Interviewer: The target is a bacterial ArsR family transcriptional regulator: MEHKNATHALAALGHATRLSIFRLLVQAGSGGKLAGDIAQSLSLPGATLSFHLKELLAAGLITAEQRGRTICYRAEFEAMSSLVAYLTENCCADEQACERPAGC

The starting minibinder is: SVDALYKASAEVVEEYKGESKFSKYAKILEKKFGIKGAEEIFKKMGLSANDLRVLFALLMMQEAKKNGESFDDAMEFAEKIDEAIKKNQ

Predicted complex (target, then binder):
């Protein structure tokens, strides 16, 4: 994961509404959620939700699958894991191991 | 557990009362999530305090998934830490 992609993802999740959407999709897992279900859960207008979903899509944090007339959204848990690994791995790469053994 | 991490993180917030929002999050990440040198490294990477807040929230969600815990609880605890950090700034 490149640094600019990581900062883009962090910025996308920095908005409270987008973090809430992401949490709901992580919670839903591989089943995902339809846009209407997300809107209902967060009490969001459809246009507001669409804007935030586009931001999360652009950041690579979620995917969209068209299912007939509806779109199913899923969290990219691997993208989240890669973001966390990038941020924490860089802190350990040149200085110390990420492990914290007793007595060392 | 997310509850244990919340309580431990709250202790760090109180210990570093008066420090910047960035520094408080960096200390939590260093002391409770094992990210050695977090403040120096994240400054070098150009991250903001809000970026560290997001990272903390993601780490809480990872803990919840690992333990089969509630993601709602993880996010509630993350929000409580953010509120505590804001009040102690």
């Amino acid at each position: 994961m490149e640094h600019k992609n990581a900062t883009h993802a962090l910025a996308a999740l920095g908005h409270a509404t987008r973090l809430s959407i992401f949490r709901l999709l992580v919670q839903a897992g591989s089943g995902g959620k339809l846009a209407g279900d997300i809107a209902q859960s967060l009490s969001l207008p459809g246009a507001t939700l669409s804007f935030h979903l586009k931001e999360l899509l652009a950041a690579g944090l979620i995917t969209a699958e068209q299912r007939g007339r509806t779109i199913c959204y899923r969290a990219e848990f691997e993208a989240m894991s890669s973001l966390v690994a990038y941020l924490t791995e860089n802190c350990c790469a040149d200085e110390q191991a990420c492990e914290r053994p007793a007595g060392c | 557990s997310v509850d244990a991490l919340y309580k431990a993180s709250a202790e760090v917030v109180e210990e570093y009362k008066g420090e910047s929002k960035f520094s408080k999050y960096a200390k939590i990440l260093e002391k409770k999530f094992g990210i050695k040198g977090a403040e120096e490294i994240f400054k070098k990477m150009g991250l903001s305090a809000n970026d560290l807040r997001v990272l903390f929230a993601l780490l809480m969600m990872q803990e919840a998934k690992k333990n089969g815990e509630s993601f709602d609880d993880a996010m509630e605890f993350a929000e409580k830490i953010d509120e505590a950090i804001k009040k102690n700034q």

Designer: All structures and binding effects discussed here are computed predictions, not measurements.

Interviewer: What does p.Leu55Met do in the binder's helix 4?

Designer: Predicted binding is reduced, so the starting design remains the parent, the best design so far. Leu55 rests against target Val84 and Leu87, whereas the methionine variant cannot be placed reliably. Branched leucine may fit this hydrophobic patch better than a more flexible chain.

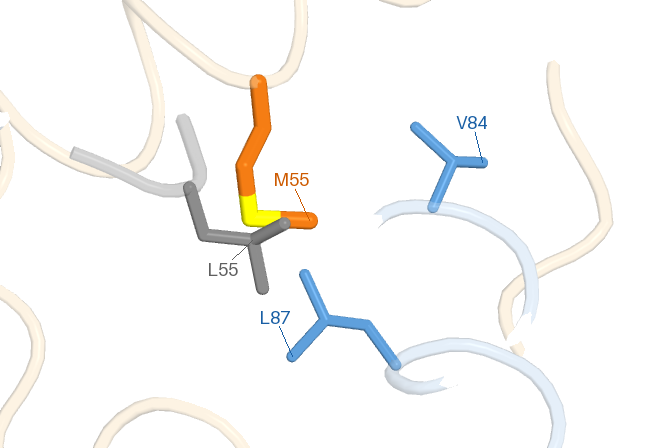
The change p.Leu55Met beside target Val84 and Leu87, with the old side chain gray, the new one orange and target residues blue. Throughout, dashed lines are the polar contacts of just the one model drawn; the discussion ignores those that don't recur across predictions.

Interviewer: And p.Gln62Glu, further along that helix?

Designer: The modelled interaction gets weaker, and glutamine stays. Gln62 touches target Val84, and a negative charge may be unwelcome beside that nonpolar side chain, though the variant's pose is too uncertain to tell.

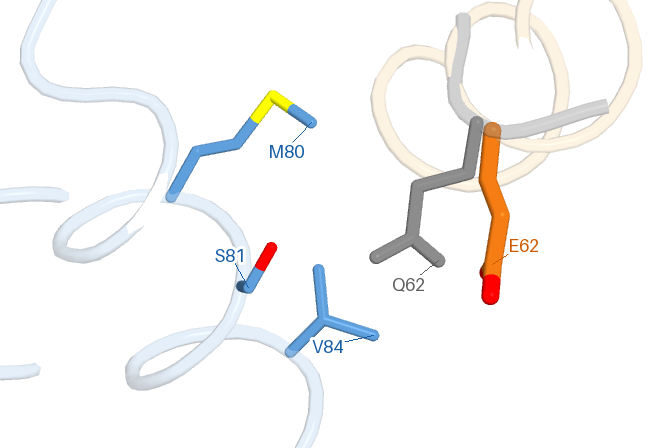
The p.Gln62Glu variant laid onto the parent's pose, near target Met80, Ser81 and Val84.

Interviewer: What about p.Val54Gln, also in helix 4?

Designer: Predicted affinity is much lower, so the parent stands. Val54 nestles against target Leu10 and Leu13. No dependable pose emerges with glutamine, which is probably too long and polar for that spot.

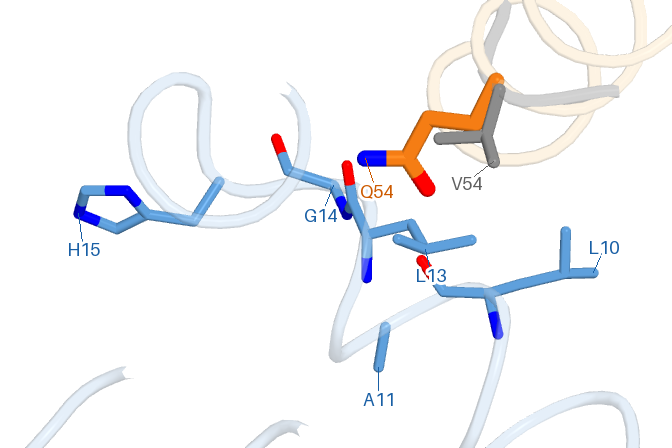
The p.Val54Gln variant laid onto the parent's pose, near target Leu10, Leu13 and Gly14.

Interviewer: How does p.Phe71Val in helix 5 fare?

Designer: Predicted binding is greatly improved, and this becomes the parent. Phe71 touches target Val26; valine keeps that contact, adds target Gln27 and hydrogen-bonds to it through the binder's backbone. Binder Lys65 now meets target Val26 and bonds to its backbone, although binder Leu58 and Gln62 lose target Val84. The smaller side chain may let the helix settle closer.

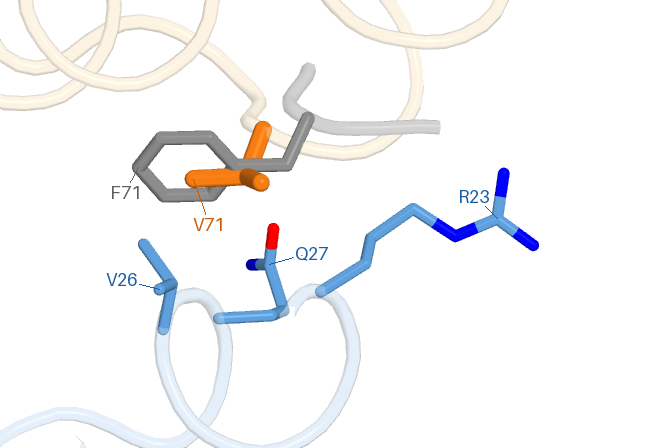
The change p.Phe71Val beside target Arg23, Val26 and Gln27.

Interviewer: What happens with p.Val54Thr on this parent?

Designer: It is predicted to bind far more weakly and is dropped. Threonine still reaches target Leu10 and Leu13, while binder Lys65 loses its hydrogen bond to target Val26. Threonine has nearly valine's shape, so the likely cost is burying a hydroxyl among leucines, consistent with the glutamine result.

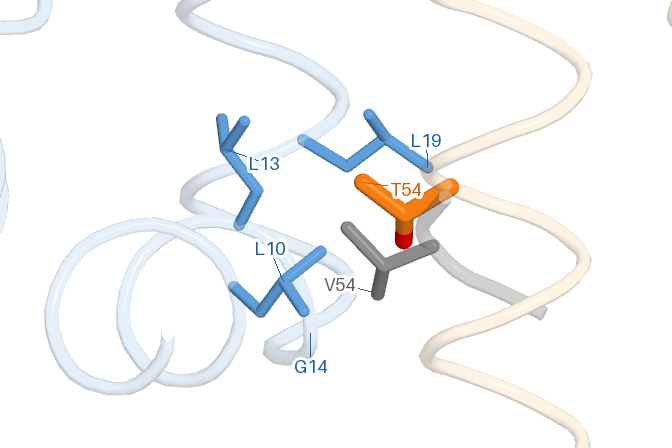
The change p.Val54Thr beside target Leu10, Leu13, Gly14 and Leu19.

Interviewer: And p.Phe42Val in helix 3?

Designer: The predicted effect is strongly negative, so phenylalanine stays. Its ring reaches target Cys91, whereas valine makes no lasting contact. Binder Leu47 gains target Leu10, but binder Phe33 and Leu55 lose target Thr88 and Val84, respectively. The ring may also brace the binder's fold.

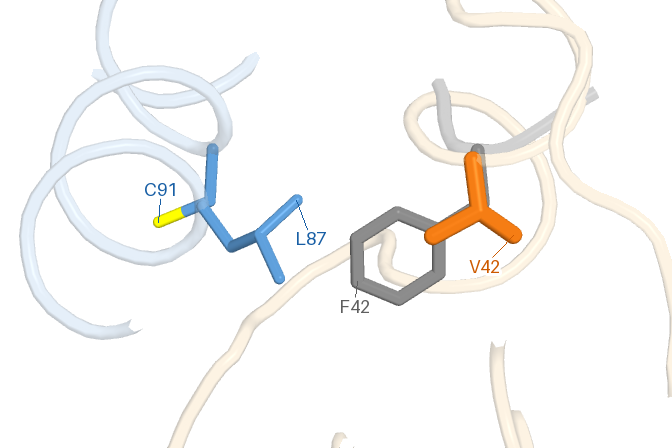
The change p.Phe42Val beside target Leu87 and Cys91.

Interviewer: This round pairs p.Leu58Trp with p.Gln62Tyr in helix 4. What follows?

Designer: The modelled interaction gets much weaker, and neither is kept. Leu58 sits among target Leu13, Phe22, Met80 and Leu83; tryptophan trades Leu83 for target Leu61 and Ala79. Where Gln62 only grazes the target, tyrosine lies against its Phe77 and Met80 and hydrogen-bonds to its Ser81. But the binder shifts, its Met45 losing target His3 and Leu87 and its Val54 losing target Leu10. Added bulk may displace it, though neither change can be blamed alone.

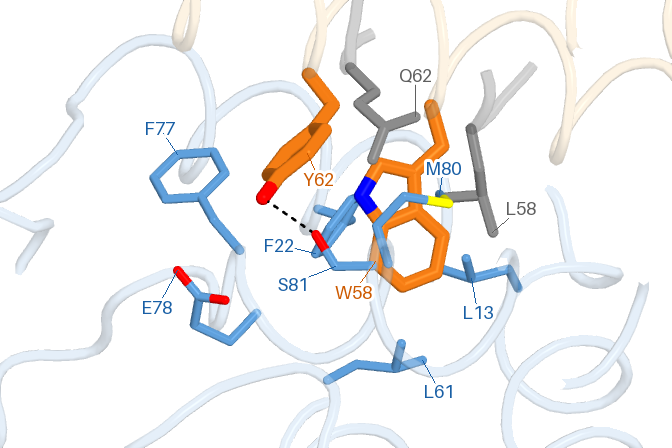
The changes p.Leu58Trp and p.Gln62Tyr among target Leu13, Phe22, Leu61, Phe77, Met80 and Ser81.

Interviewer: What of p.Leu47Phe, in the loop before helix 4?

Designer: Predicted binding is sharply reduced, leaving the parent in place. Leu47 just brushes target Thr7, Leu10 and Leu87. Phenylalanine engages those leucines more fully, but binder Met45 loses target His3 and binder Phe33 loses target Thr88. The ring may act as a wedge.

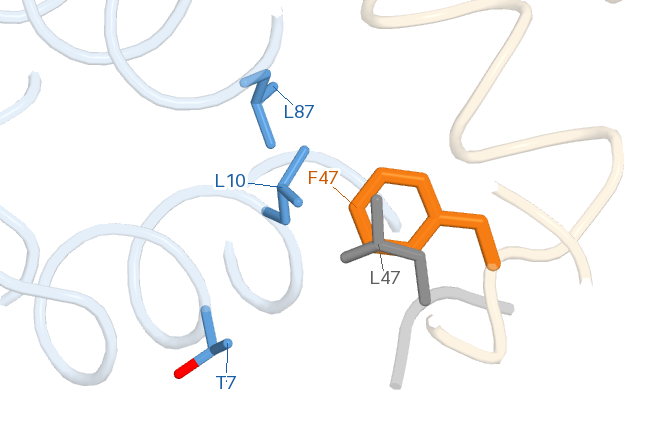
The change p.Leu47Phe beside target Thr7, Leu10 and Leu87.

Interviewer: And the loop change p.Ile35Leu together with p.Leu58Lys?

Designer: Predicted affinity is far lower, and both are discarded. In the parent, Ile35 touches target Cys91 and Leu58 occupies the hydrophobic pocket; the variant has no trustworthy pose. Burying lysine's charge is a plausible cause, but the pairing leaves that open.

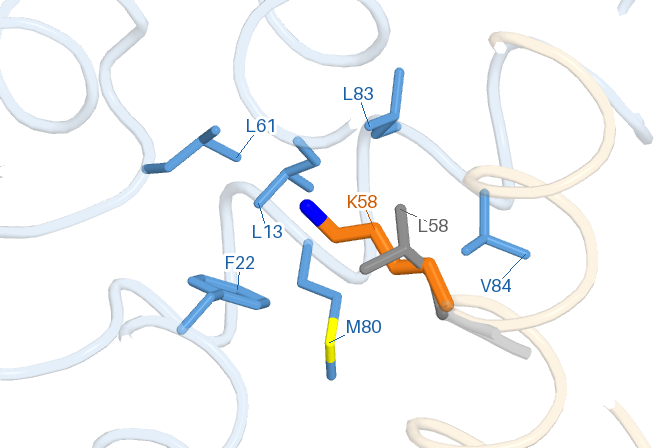
The change p.Leu58Lys laid onto the parent's pose, among target Leu13, Phe22, Met80 and Leu83.

Interviewer: What does p.Ile41Arg do in helix 3?

Designer: This variant is predicted to bind more tightly and becomes the parent. Ile41 touches target Cys91, while arginine lies along target Asn90 and hydrogen-bonds to the backbone of target Leu87. Carbonyls exposed at a helix end plausibly suit such a long donor. Binder Leu58 and Gln62 regain target Val84 and binder Asp72 gains target Gln27, though some contacts go, including binder Met45's bond to target His3.

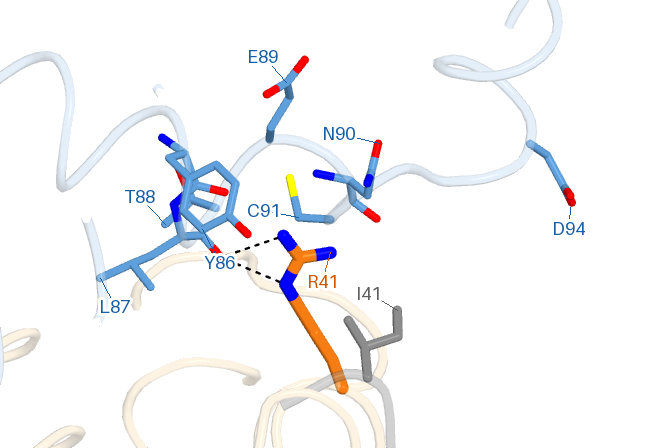
The change p.Ile41Arg beside target Leu87, Asn90 and Cys91.

Interviewer: How about p.Met61Asp with p.Gln62Glu, both in helix 4?

Designer: Together they make the modelled interaction much weaker, so neither carries forward. Met61 covers target Phe22, Arg23 and Val26; aspartate exchanges that for a salt bridge to Arg23, and binder Val71 loses Val26 too. Glu62 keeps glutamine's contacts with target Met80 and Val84. The salt bridge probably cannot repay the lost packing, but p.Gln62Glu, unfavorable alone earlier, may contribute.

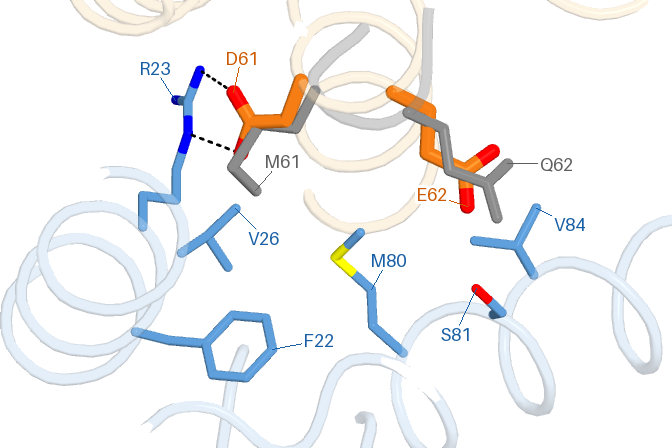
The changes p.Met61Asp and p.Gln62Glu beside target Phe22, Arg23, Val26, Met80 and Val84.

Interviewer: And p.Arg41Gln?

Designer: Predicted binding is essentially unchanged, and arginine stays. Glutamine touches target Asn90 and Cys91 without the backbone bond to target Leu87, suggesting that neither this bond nor the positive charge is essential.

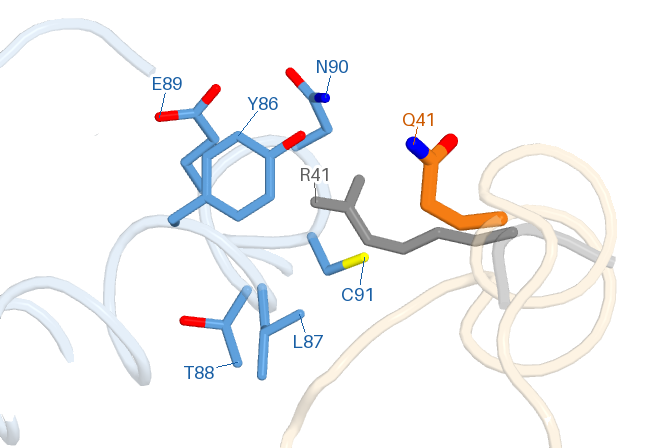
The change p.Arg41Gln beside target Leu87, Asn90 and Cys91.

Interviewer: What comes of p.Lys36Phe, in a loop, plus p.Leu58Asp?

Designer: The pair is predicted to bind much more weakly and is set aside. The parent's Lys36 bonds backbone to backbone with target Cys91, and its Leu58 fills the pocket around target Met80. The variant cannot be positioned with confidence. Charge in that pocket is again suspect, without being isolated.

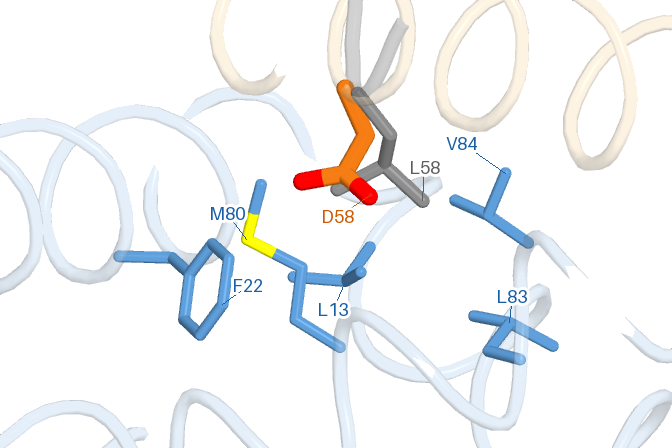
The change p.Leu58Asp laid onto the parent's pose, among target Leu13, Phe22, Met80, Leu83 and Val84.

Interviewer: What about p.Met45Ala in helix 3?

Designer: The predicted effect is about neutral, so the parent is retained. Methionine leans on target Tyr86, while alanine instead makes a backbone hydrogen bond to target His3. A long side chain seems dispensable here.

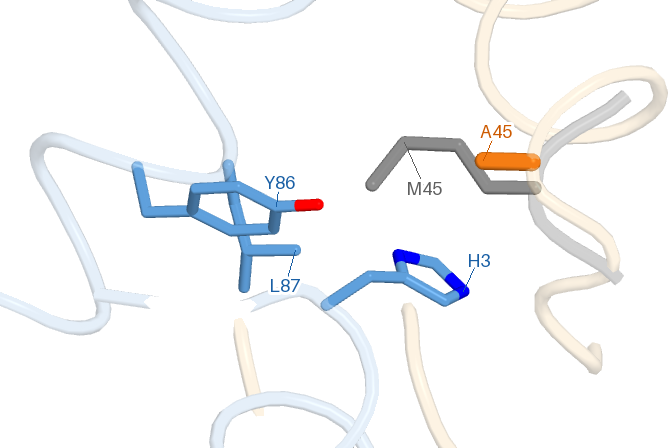
The change p.Met45Ala beside target His3, Tyr86 and Leu87.

Interviewer: And p.Leu59Tyr in helix 4?

Designer: Predicted affinity is lower, so leucine stays. Either residue touches target Val84, and binder Leu55 even regains it. The contacts don't explain this result.

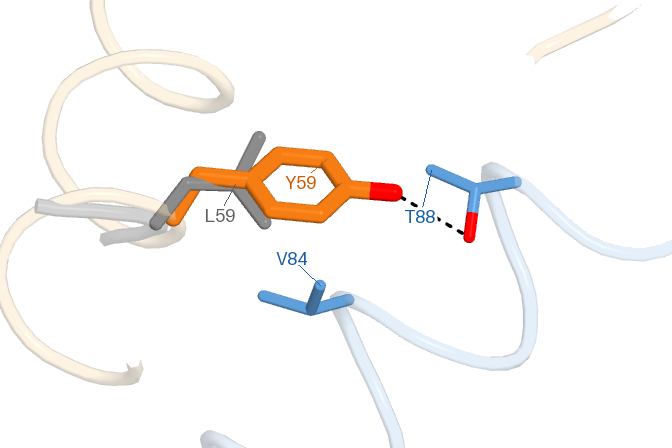
The change p.Leu59Tyr beside target Val84 and Thr88.

Interviewer: This round combines p.Lys32Glu in helix 2 and p.Lys65Leu in helix 4. What happens?

Designer: The modelled interaction gets stronger, and both enter the parent. Binder position 32 has no stable target contact either way. Leu65, like lysine, lies against target Val26 and Phe77, while binder Asp72 loses target Gln27. Leucine plausibly suits that nonpolar patch better, but the credit belongs to the pair.

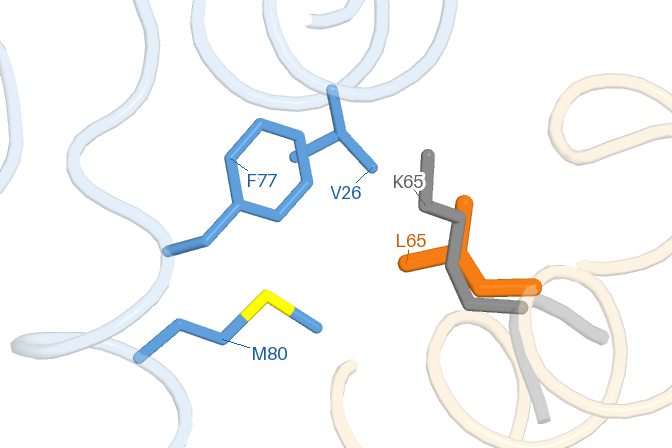
The change p.Lys65Leu beside target Val26, Phe77 and Met80.

Interviewer: What does p.Arg41Pro do?

Designer: It reduces predicted binding and is not kept. In this parent, Arg41 hydrogen-bonds to the backbone of target Tyr86, Leu87 and Glu89. Proline only touches target Cys91; it cannot donate hydrogen bonds and may strain helix 3.

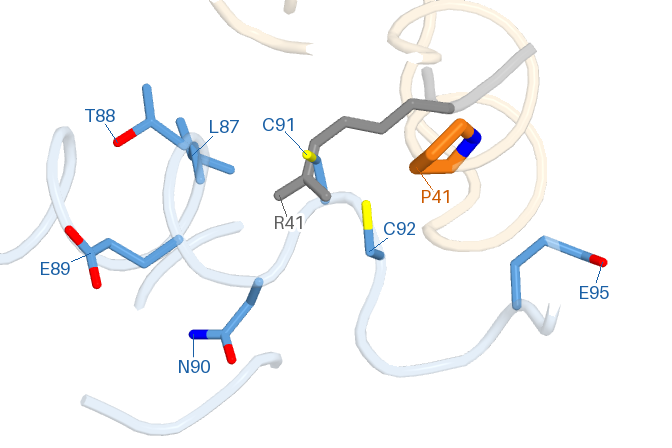
The change p.Arg41Pro beside target Leu87, Glu89 and Cys91.

Interviewer: And p.Arg41Tyr?

Designer: Predicted affinity is about the same, so arginine remains. Tyrosine keeps the bond to target Leu87's backbone and rests on target Asn90, while binder Asp72 regains target Gln27. Reach and a polar tip, shared with arginine and glutamine, may be what counts.

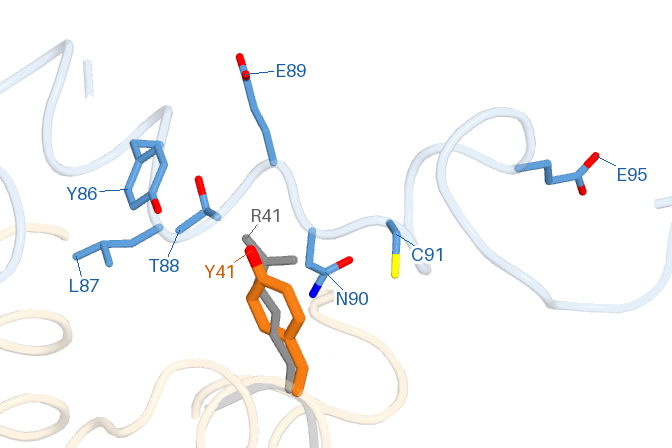
The change p.Arg41Tyr beside target Tyr86, Leu87, Glu89 and Asn90.

Interviewer: Which design is best overall?

Designer: The one carrying p.Lys32Glu, p.Ile41Arg, p.Lys65Leu and p.Phe71Val. It has a confidently modelled interface and is predicted to bind far more tightly than the start: SVDALYKASAEVVEEYKGESKFSKYAKILEKEFGIKGAEERFKKMGLSANDLRVLFALLMMQEALKNGESVDDAMEFAEKIDEAIKKNQ

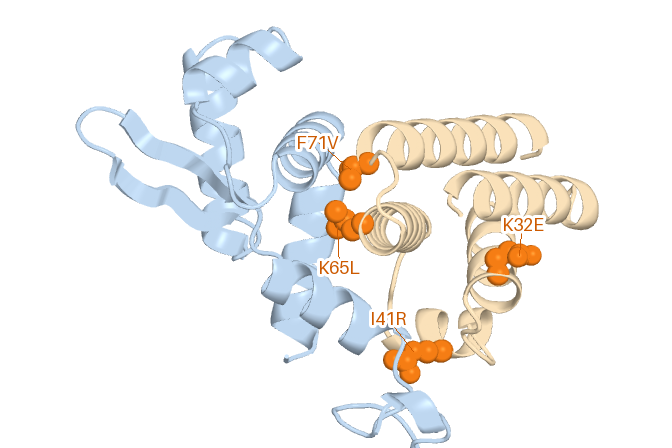
The final complex, with the target pale blue, the binder pale orange and side chains that differ from the start as orange spheres.

Interviewer: What does this target want from a binder?

Designer: The predictions favor medium-sized hydrophobic side chains along binder helix 4: Val54 against target Leu10 and Leu13, Leu55 on target Leu87, Leu59 on target Val84, and Leu58 among target Leu13, Phe22, Met80, Leu83 and Val84. Binder Met61 spans target Phe22, Arg23 and Val26, with neutral Gln62 beside it. Binder Leu65, favored together with Glu32, covers target Val26 and Phe77.

At one edge, they favor a small residue, valine, at binder position 71 against target Val26 and Gln27, beside binder Asp72's salt bridge to target Arg23. At the other, they favor keeping binder Phe42 and giving position 41 a long, polar-tipped side chain near target Leu87, while binder position 45 tolerates alanine.

They disfavor polar residues at binder position 54, methionine at 55, glutamate at 62, proline at 41 and the aromatic replacements at 47 and 59. Charge or extra bulk at 58 and aspartate at 61 also look unfavorable, though that evidence comes only from paired changes.